Client: The target is a DUF6017 domain-containing protein from Eubacteriales.

Target sequence: MDRIELTDAYREIIKENIEYDCMVSRYGKERLDETMELMLEVVLSKRPYIRIAGDDFPREVVKGRFLKINSGHLEYVFDCIDKNTTKVGNIKAYLMAALYNAPATMDSYYRAEVNHDLYGC

Starting minibinder: NEEEEEEVIEEISELLSALLSSMGVSEKRAKLIKKAIIFLFKEYKESKDGKSSIEELISEVYNVLSSVSGNEEDAKKIKQFLMKLLEILANN

Folding the sequences together gives this model.
């Protein structure tokens, strides 16, 4: 019973972290809700390990990474997905891997762009 | 008993409010974080699990608090809170 209340609390935390109200107007309710529910599934998982891109990671590591996902991370992930023209056989697994890696990938990408002088977009 | 549990919950809530305020967390976000952590604590108290349940609670509380941490000073404050939480759990 308390798991339903905990689920609602985590859902609201994720909504605040990703700036749901702003993001829903940009990407649509269906797409954003689907992504958020996947994130929620990860955060609430009771499995000791969670599979990401074919490798198993301790639940708490994955959970901590997913709780740090913000609107910028989502924008990056959606952009990557939209530019990918290859059919993905398991879109859920692809999305999980992209979300898991977004903070590290964006940090490296951002540093490269700062070094290159990005005032043009 | 229920009266002791409610007193512990109130103490945790007060400590959380002070922590989150010191970290500059908005009132809206602070309410959500406190709600989640209080539910995690209640879930722990209702569990029949042993020491591993305590370690799991601390990890989950850390993950929630670290999600709003932006610097090393916030991280030190979170660590201090977790140590205090462990003291409260040991006495109850």
């Amino acid at each position: 019973m308390d798991r339903i209340e905990l689920t609602d609390a985590y859902r609201e935390i994720i909504k605040e972290n990703i700036e749901y109200d702003c993001m829903v107007s940009r990407y649509g309710k269906e797409r954003l809700d689907e992504t958020m529910e996947l994130m929620l599934e990860v955060v609430l998982s009771k499995r000791p390990y969670i599979r990401i891109a074919g490798d198993d990671f301790p639940r708490e590591v994955v959970k901590g990474r997913f709780l740090k996902i913000n609107s910028g991370h989502l924008e990056y992930v959606f952009d990557c997905i939209d530019k990918n023209t290859t059919k993905v056989g398991n879109i859920k697994a692809y999305l999980m891997a992209a979300l898991y890696n977004a903070p590290a990938t964006m940090d490296s990408y951002y540093r490269a762009e700062v070094n290159h002088d990005l005032y043009g977009c | 008993n229920e009266e002791e549990e409610e007193e512990v919950i109130e103490e945790i809530s007060e400590l959380l409010s002070a922590l989150l305020s010191s970290m500059g967390v908005s009132e809206k976000r602070a309410k959500l974080i406190k709600k989640a952590i209080i539910f995690l604590f209640k879930e722990y108290k209702e569990s029949k699990d042993g020491k591993s349940s305590i370690e799991e609670l601390i990890s989950e509380v850390y993950n929630v608090l670290s999600s709003v941490s932006g610097n090393e000073e916030d991280a030190k404050k979170i660590k201090q809170f977790l140590m205090k939480l462990l003291e409260i759990l040991a006495n109850n």

Consultant: All structures and binding effects here are computational predictions, with no experimental measurement behind them.

Client: The first round pairs R29→Y with E43→I in the binder's second helix. R29 hydrogen-bonds to target N17, and E43 forms a salt bridge with target R3.

Consultant: The pair is predicted to impair binding severely, and no reliable pose emerges. Losing two polar anchors may be responsible, though their effects cannot be separated.

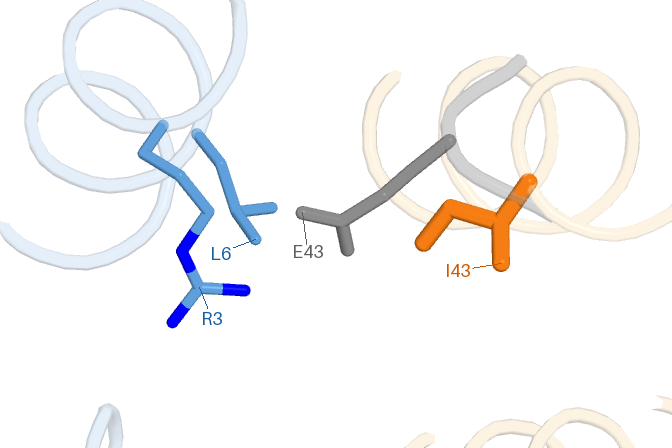
E43→I, overlaid on the earlier pose near target R3 and L6, with the old side chain gray, the new orange and target residues blue. Dashes in these pictures mark polar contacts in a single prediction; the description keeps to bonds found in a majority of the models.

Client: What about A36→V, in the same helix? The alanine only grazes target L6, A9 and I13.

Consultant: It is predicted to bind far better and becomes the incumbent. Valine packs against all three plus target Y10, probably filling hydrophobic space that alanine leaves empty. Binder L32 also gains target I13, while binder K35 loses A9.

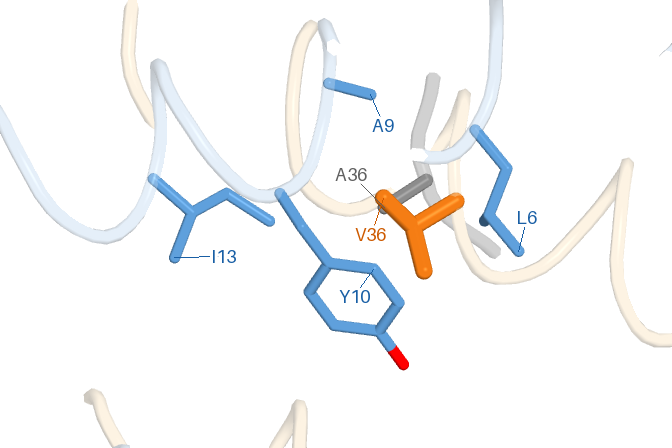
A36→V with target L6, A9, Y10 and I13.

Client: And E56→D in the third helix, where the glutamate now just brushes target R59?

Consultant: Predicted binding is essentially unchanged, so the incumbent stays. The shorter acid makes equally marginal contact.

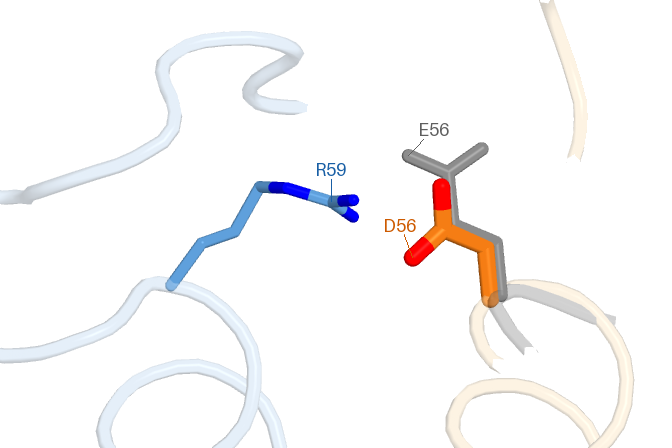
E56→D with target R59.

Client: In the second helix, F39 rests against target M1, D2 and L6. How does F39→T fare?

Consultant: That is computed to be unfavorable. Threonine keeps only L6 and is probably too small and polar to cover this patch. Binder L40 picks up L6, but binder E46 comes near the like-charged target D2.

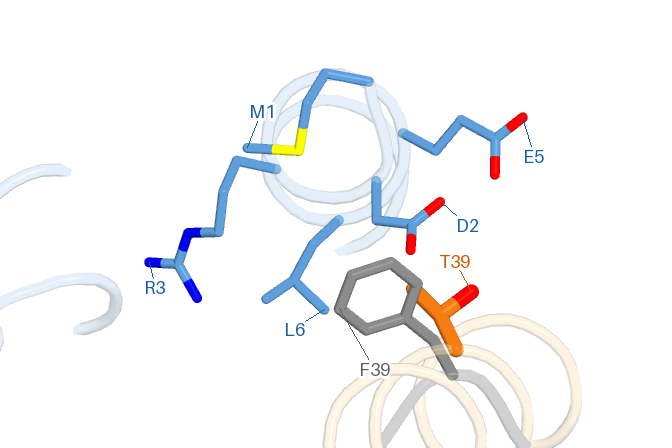
F39→T with target M1, D2, R3, E5 and L6.

Client: Take S59→L with S66→Y, in the third helix. S59 packs against target E60, and S66 skims target K68.

Consultant: This variant is predicted to bind worse. Leucine keeps the E60 contact, tyrosine packs against K68, and binder S69 adds a backbone hydrogen bond to K68. These contacts don't explain the decline.

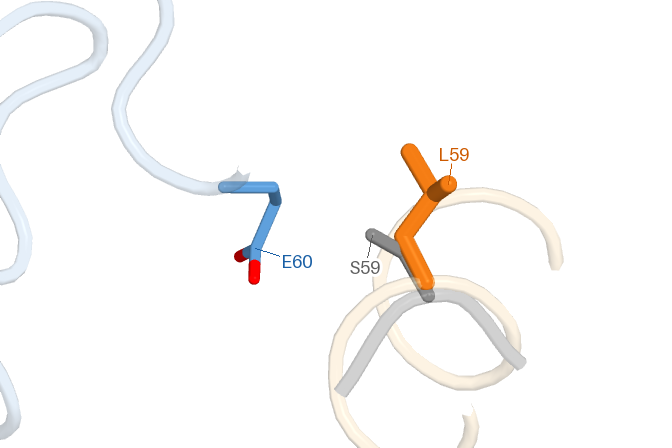
S59→L with target E60.

Client: What happens with K42→P? The lysine, in the second helix, hardly reaches target M1.

Consultant: The replacement is predicted to impair binding greatly. Proline makes no lasting target contact, and binder L32 loses target I13. Lacking a backbone amide hydrogen, proline probably distorts this contact-bearing helix.

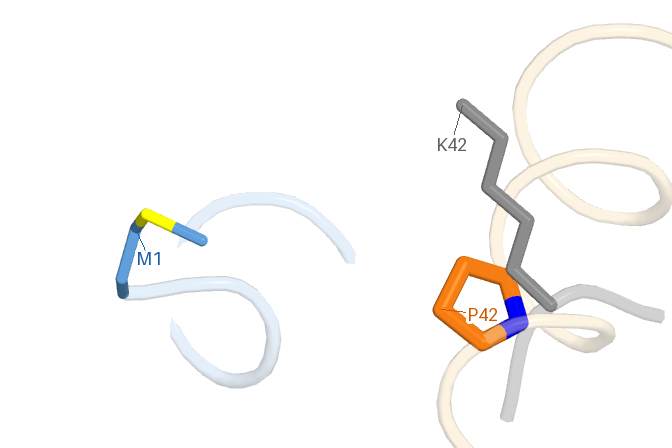
K42→P with target M1.

Client: Consider V36→T with F39→W. V36 packs against target L6, A9, Y10 and I13, and F39 against M1, D2 and L6.

Consultant: Together they are computed to be strongly unfavorable. Threonine retains only Y10 and I13, tryptophan only M1, and binder E43 loses its bridge to target R3. A hydroxyl may suit the hydrophobic patch poorly, or the larger ring may not fit.

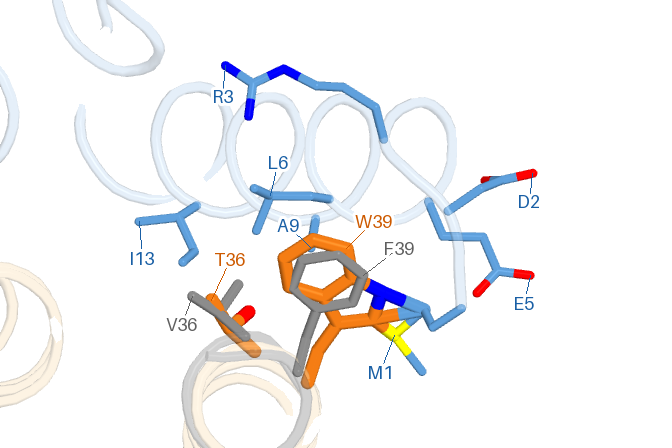
V36→T and F39→W with target M1, D2, R3, E5, L6, A9 and I13.

Client: The binder's own E60, in the third helix, forms a salt bridge with target K63. What does E60→W do?

Consultant: It is predicted to bind much worse. Tryptophan lies against K63 but cannot pair with its charge, and binder L32 loses target I13. This basic spot seems to want an acid.

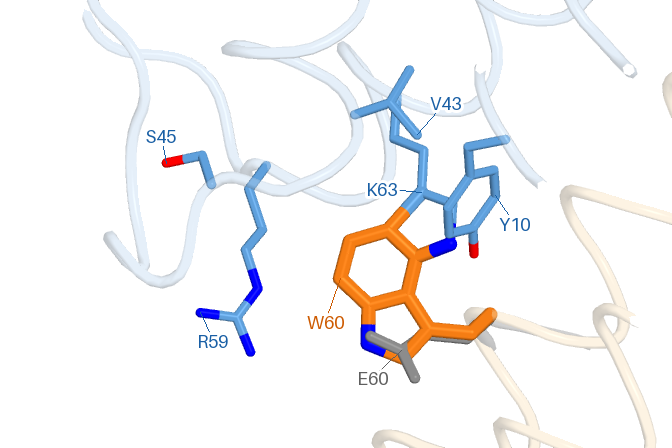
Binder E60→W with target Y10, V43, S45, R59 and K63.

Client: And V36→F, replacing the valine nestled among target L6, A9, Y10 and I13?

Consultant: That is computed to be highly unfavorable, with no dependable pose. The ring is probably too large for a space that accommodates valine.

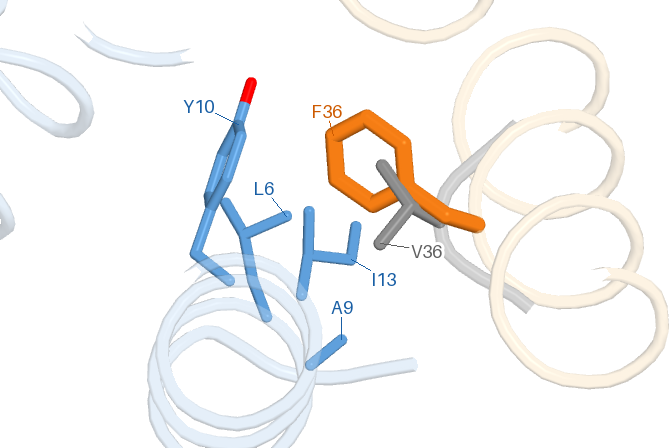
V36→F with target L6, A9, Y10 and I13.

Client: Next come K28→I and E43→L, in the second helix. K28 packs and forms a salt bridge with target E16, while E43 bridges to target R3.

Consultant: The combination is predicted to impair binding. Isoleucine scarcely meets E16, leucine packs against target M1, and binder K35 regains target A9. The added packing apparently cannot repay two lost salt bridges.

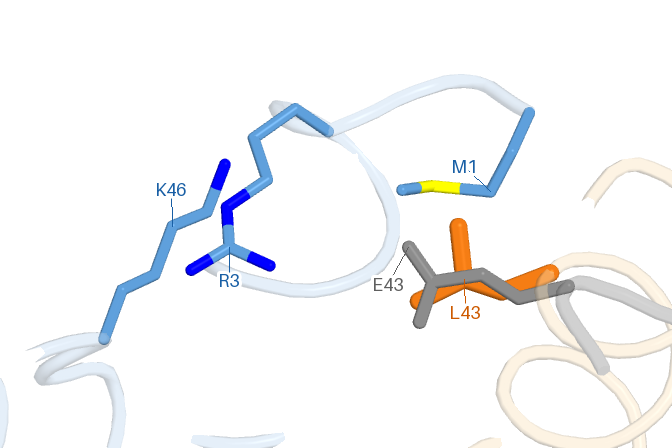
E43→L with target M1, R3 and K46.

Client: How about E43→V with E60→R? These binder acids pair with target R3 and K63, respectively.

Consultant: This design is predicted to bind far worse. Valine holds no stable contact, and binder L32 and V36 both lose target I13. Arginine bridges to the target's E60 but sits near its positive R59 and K63, so repulsion probably adds to the loss of both original bridges.

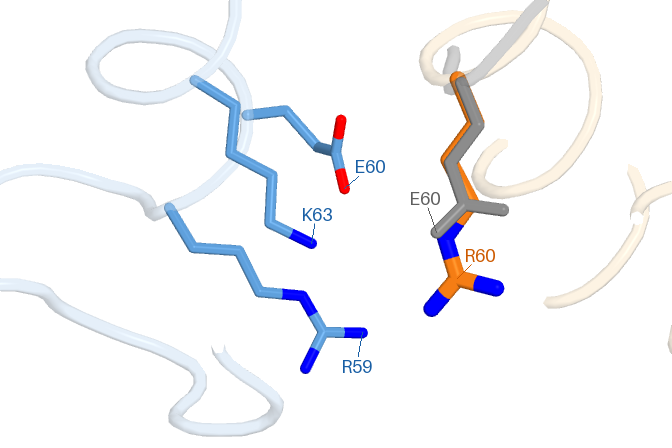
Binder E60→R with target R59, E60 and K63.

Client: Suppose F39→L accompanies E60→D. F39 touches target M1, D2 and L6, and binder E60 pairs with target K63.

Consultant: The pair is predicted to improve binding greatly and becomes the incumbent. Leucine packs against target E5 and L6, while aspartate bridges to both R59 and K63. Binder L32, K35 and L40 gain target E16, A9 and L6, respectively. A compact hydrophobe and a shorter acid may let the helices seat better, but neither replacement can be credited alone.

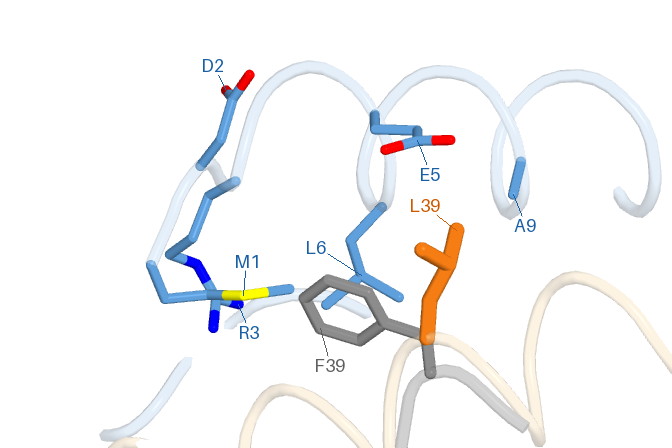
F39→L with target M1, D2, R3, E5, L6 and A9.

Client: What of S17→T in the first helix and I54→L in the third? Neither original residue touches the target consistently.

Consultant: They are computed to be about neutral, and the incumbent stands. Both conservative replacements stay clear of the target too.

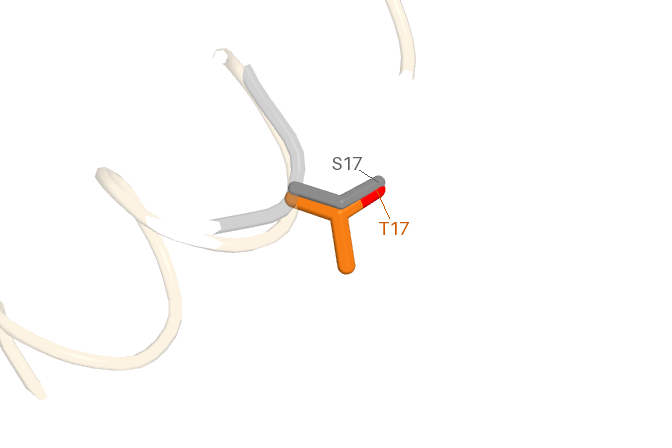
S17→T, with no target residue near enough to draw.

Client: Now E4→Q joins E56→D. E4, in the first helix, has no regular target contact, and E56 grazes target R59.

Consultant: The variant is predicted to bind about as well as the incumbent. Glutamine stays out of contact, while aspartate packs and forms a salt bridge with R59. That may add little because binder D60 already engages this arginine.

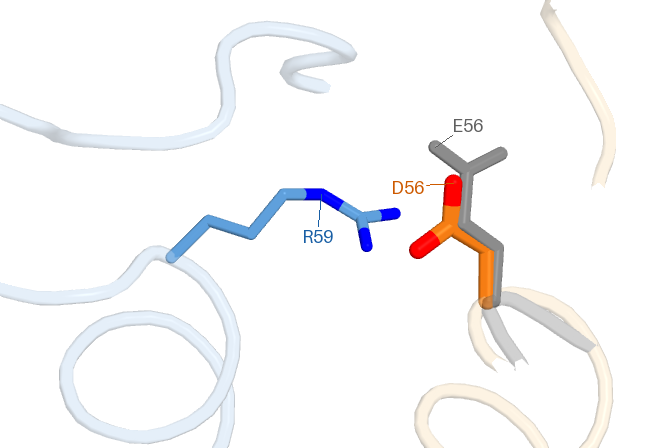
E56→D with target R59.

Client: Does E7→K matter? This first-helix glutamate makes no sustained target contact.

Consultant: The charge reversal leaves predicted binding about level, probably because lysine also stays off the interface. Binder E46 gains a hydrogen bond to the backbone of target M1, without evident benefit.

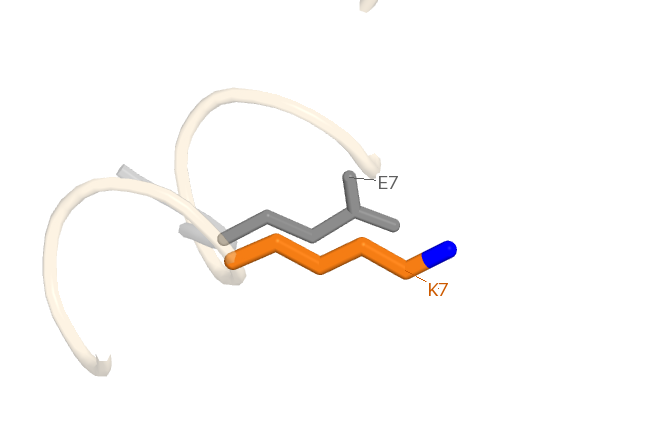
E7→K, with no target residue within drawing range.

Client: And E46→Q with E56→D? E46, in the second helix, brushes target M1, as E56 does target R59.

Consultant: No real change in binding is predicted. Glutamine packs against M1 and aspartate bridges to R59, but these contacts seem peripheral.

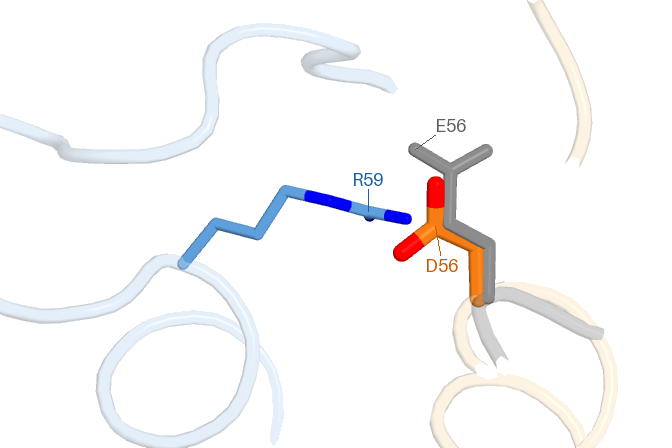
E56→D beside target R59.

Client: What about E46→Q alone, starting from that same faint contact with target M1?

Consultant: It is computed to be roughly neutral. Here glutamine has no persistent target contact, which suggests that its packing against M1 is incidental.

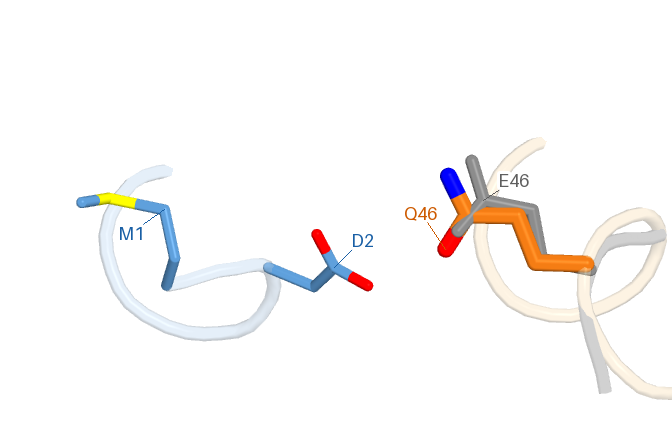
E46→Q with target M1 and D2.

Client: How does S66→A fare, given the serine's light touch on target K68?

Consultant: Predicted binding holds about steady, so the incumbent remains. Alanine touches K68 just as lightly, suggesting the hydroxyl contributes little. Binder L39 and E46 gain contacts with target M1, to no clear advantage.

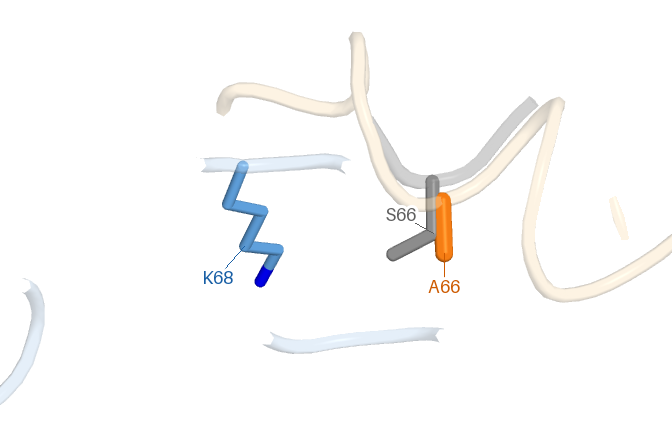
S66→A with target K68.

Client: Which design is best overall?

Consultant: The one carrying A36→V, F39→L and E60→D. It is predicted to bind far better than the starting design, with a confidently modelled interface.

Final sequence: NEEEEEEVIEEISELLSALLSSMGVSEKRAKLIKKVIILLFKEYKESKDGKSSIEELISDVYNVLSSVSGNEEDAKKIKQFLMKLLEILANN

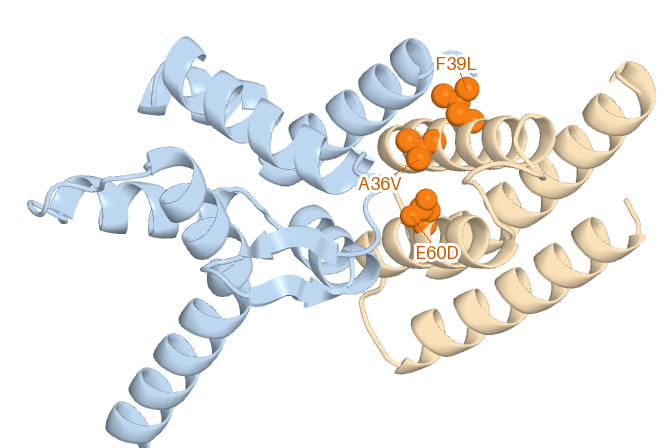
The final complex, with the target pale blue, the binder pale orange and side chains that differ from the start as orange spheres.

Client: So what does this target want from a binder?

Consultant: The predictions favor snug hydrophobic packing between the binder's second helix and target L6, A9, Y10 and I13. Valine suits position 36, where alanine seems too small and phenylalanine too large. Leucines at 32, 39 and 40 extend the patch, although the gain with L39 comes only alongside D60. From the third helix, V64 packs against target Y10, S67 against L67, and N63 hydrogen-bonds to the backbone of target E60.

Around that core, they favor complementary charges: an acid at binder 60 facing target R59 and K63, E43 facing R3 and K46, and K28 facing E16, with R29 hydrogen-bonding to N17. The evidence for 28, 29 and 43 comes from paired replacements, so their individual weight is uncertain.

They disfavor proline at 42, tryptophan or arginine at 60, threonine at 39, the V36→T and F39→W pair, enlarging 59 and 66 together, and trading the polar anchors for hydrophobic side chains. The replacements tried at 4, 7, 17, 46, 54 and 56 make little predicted difference.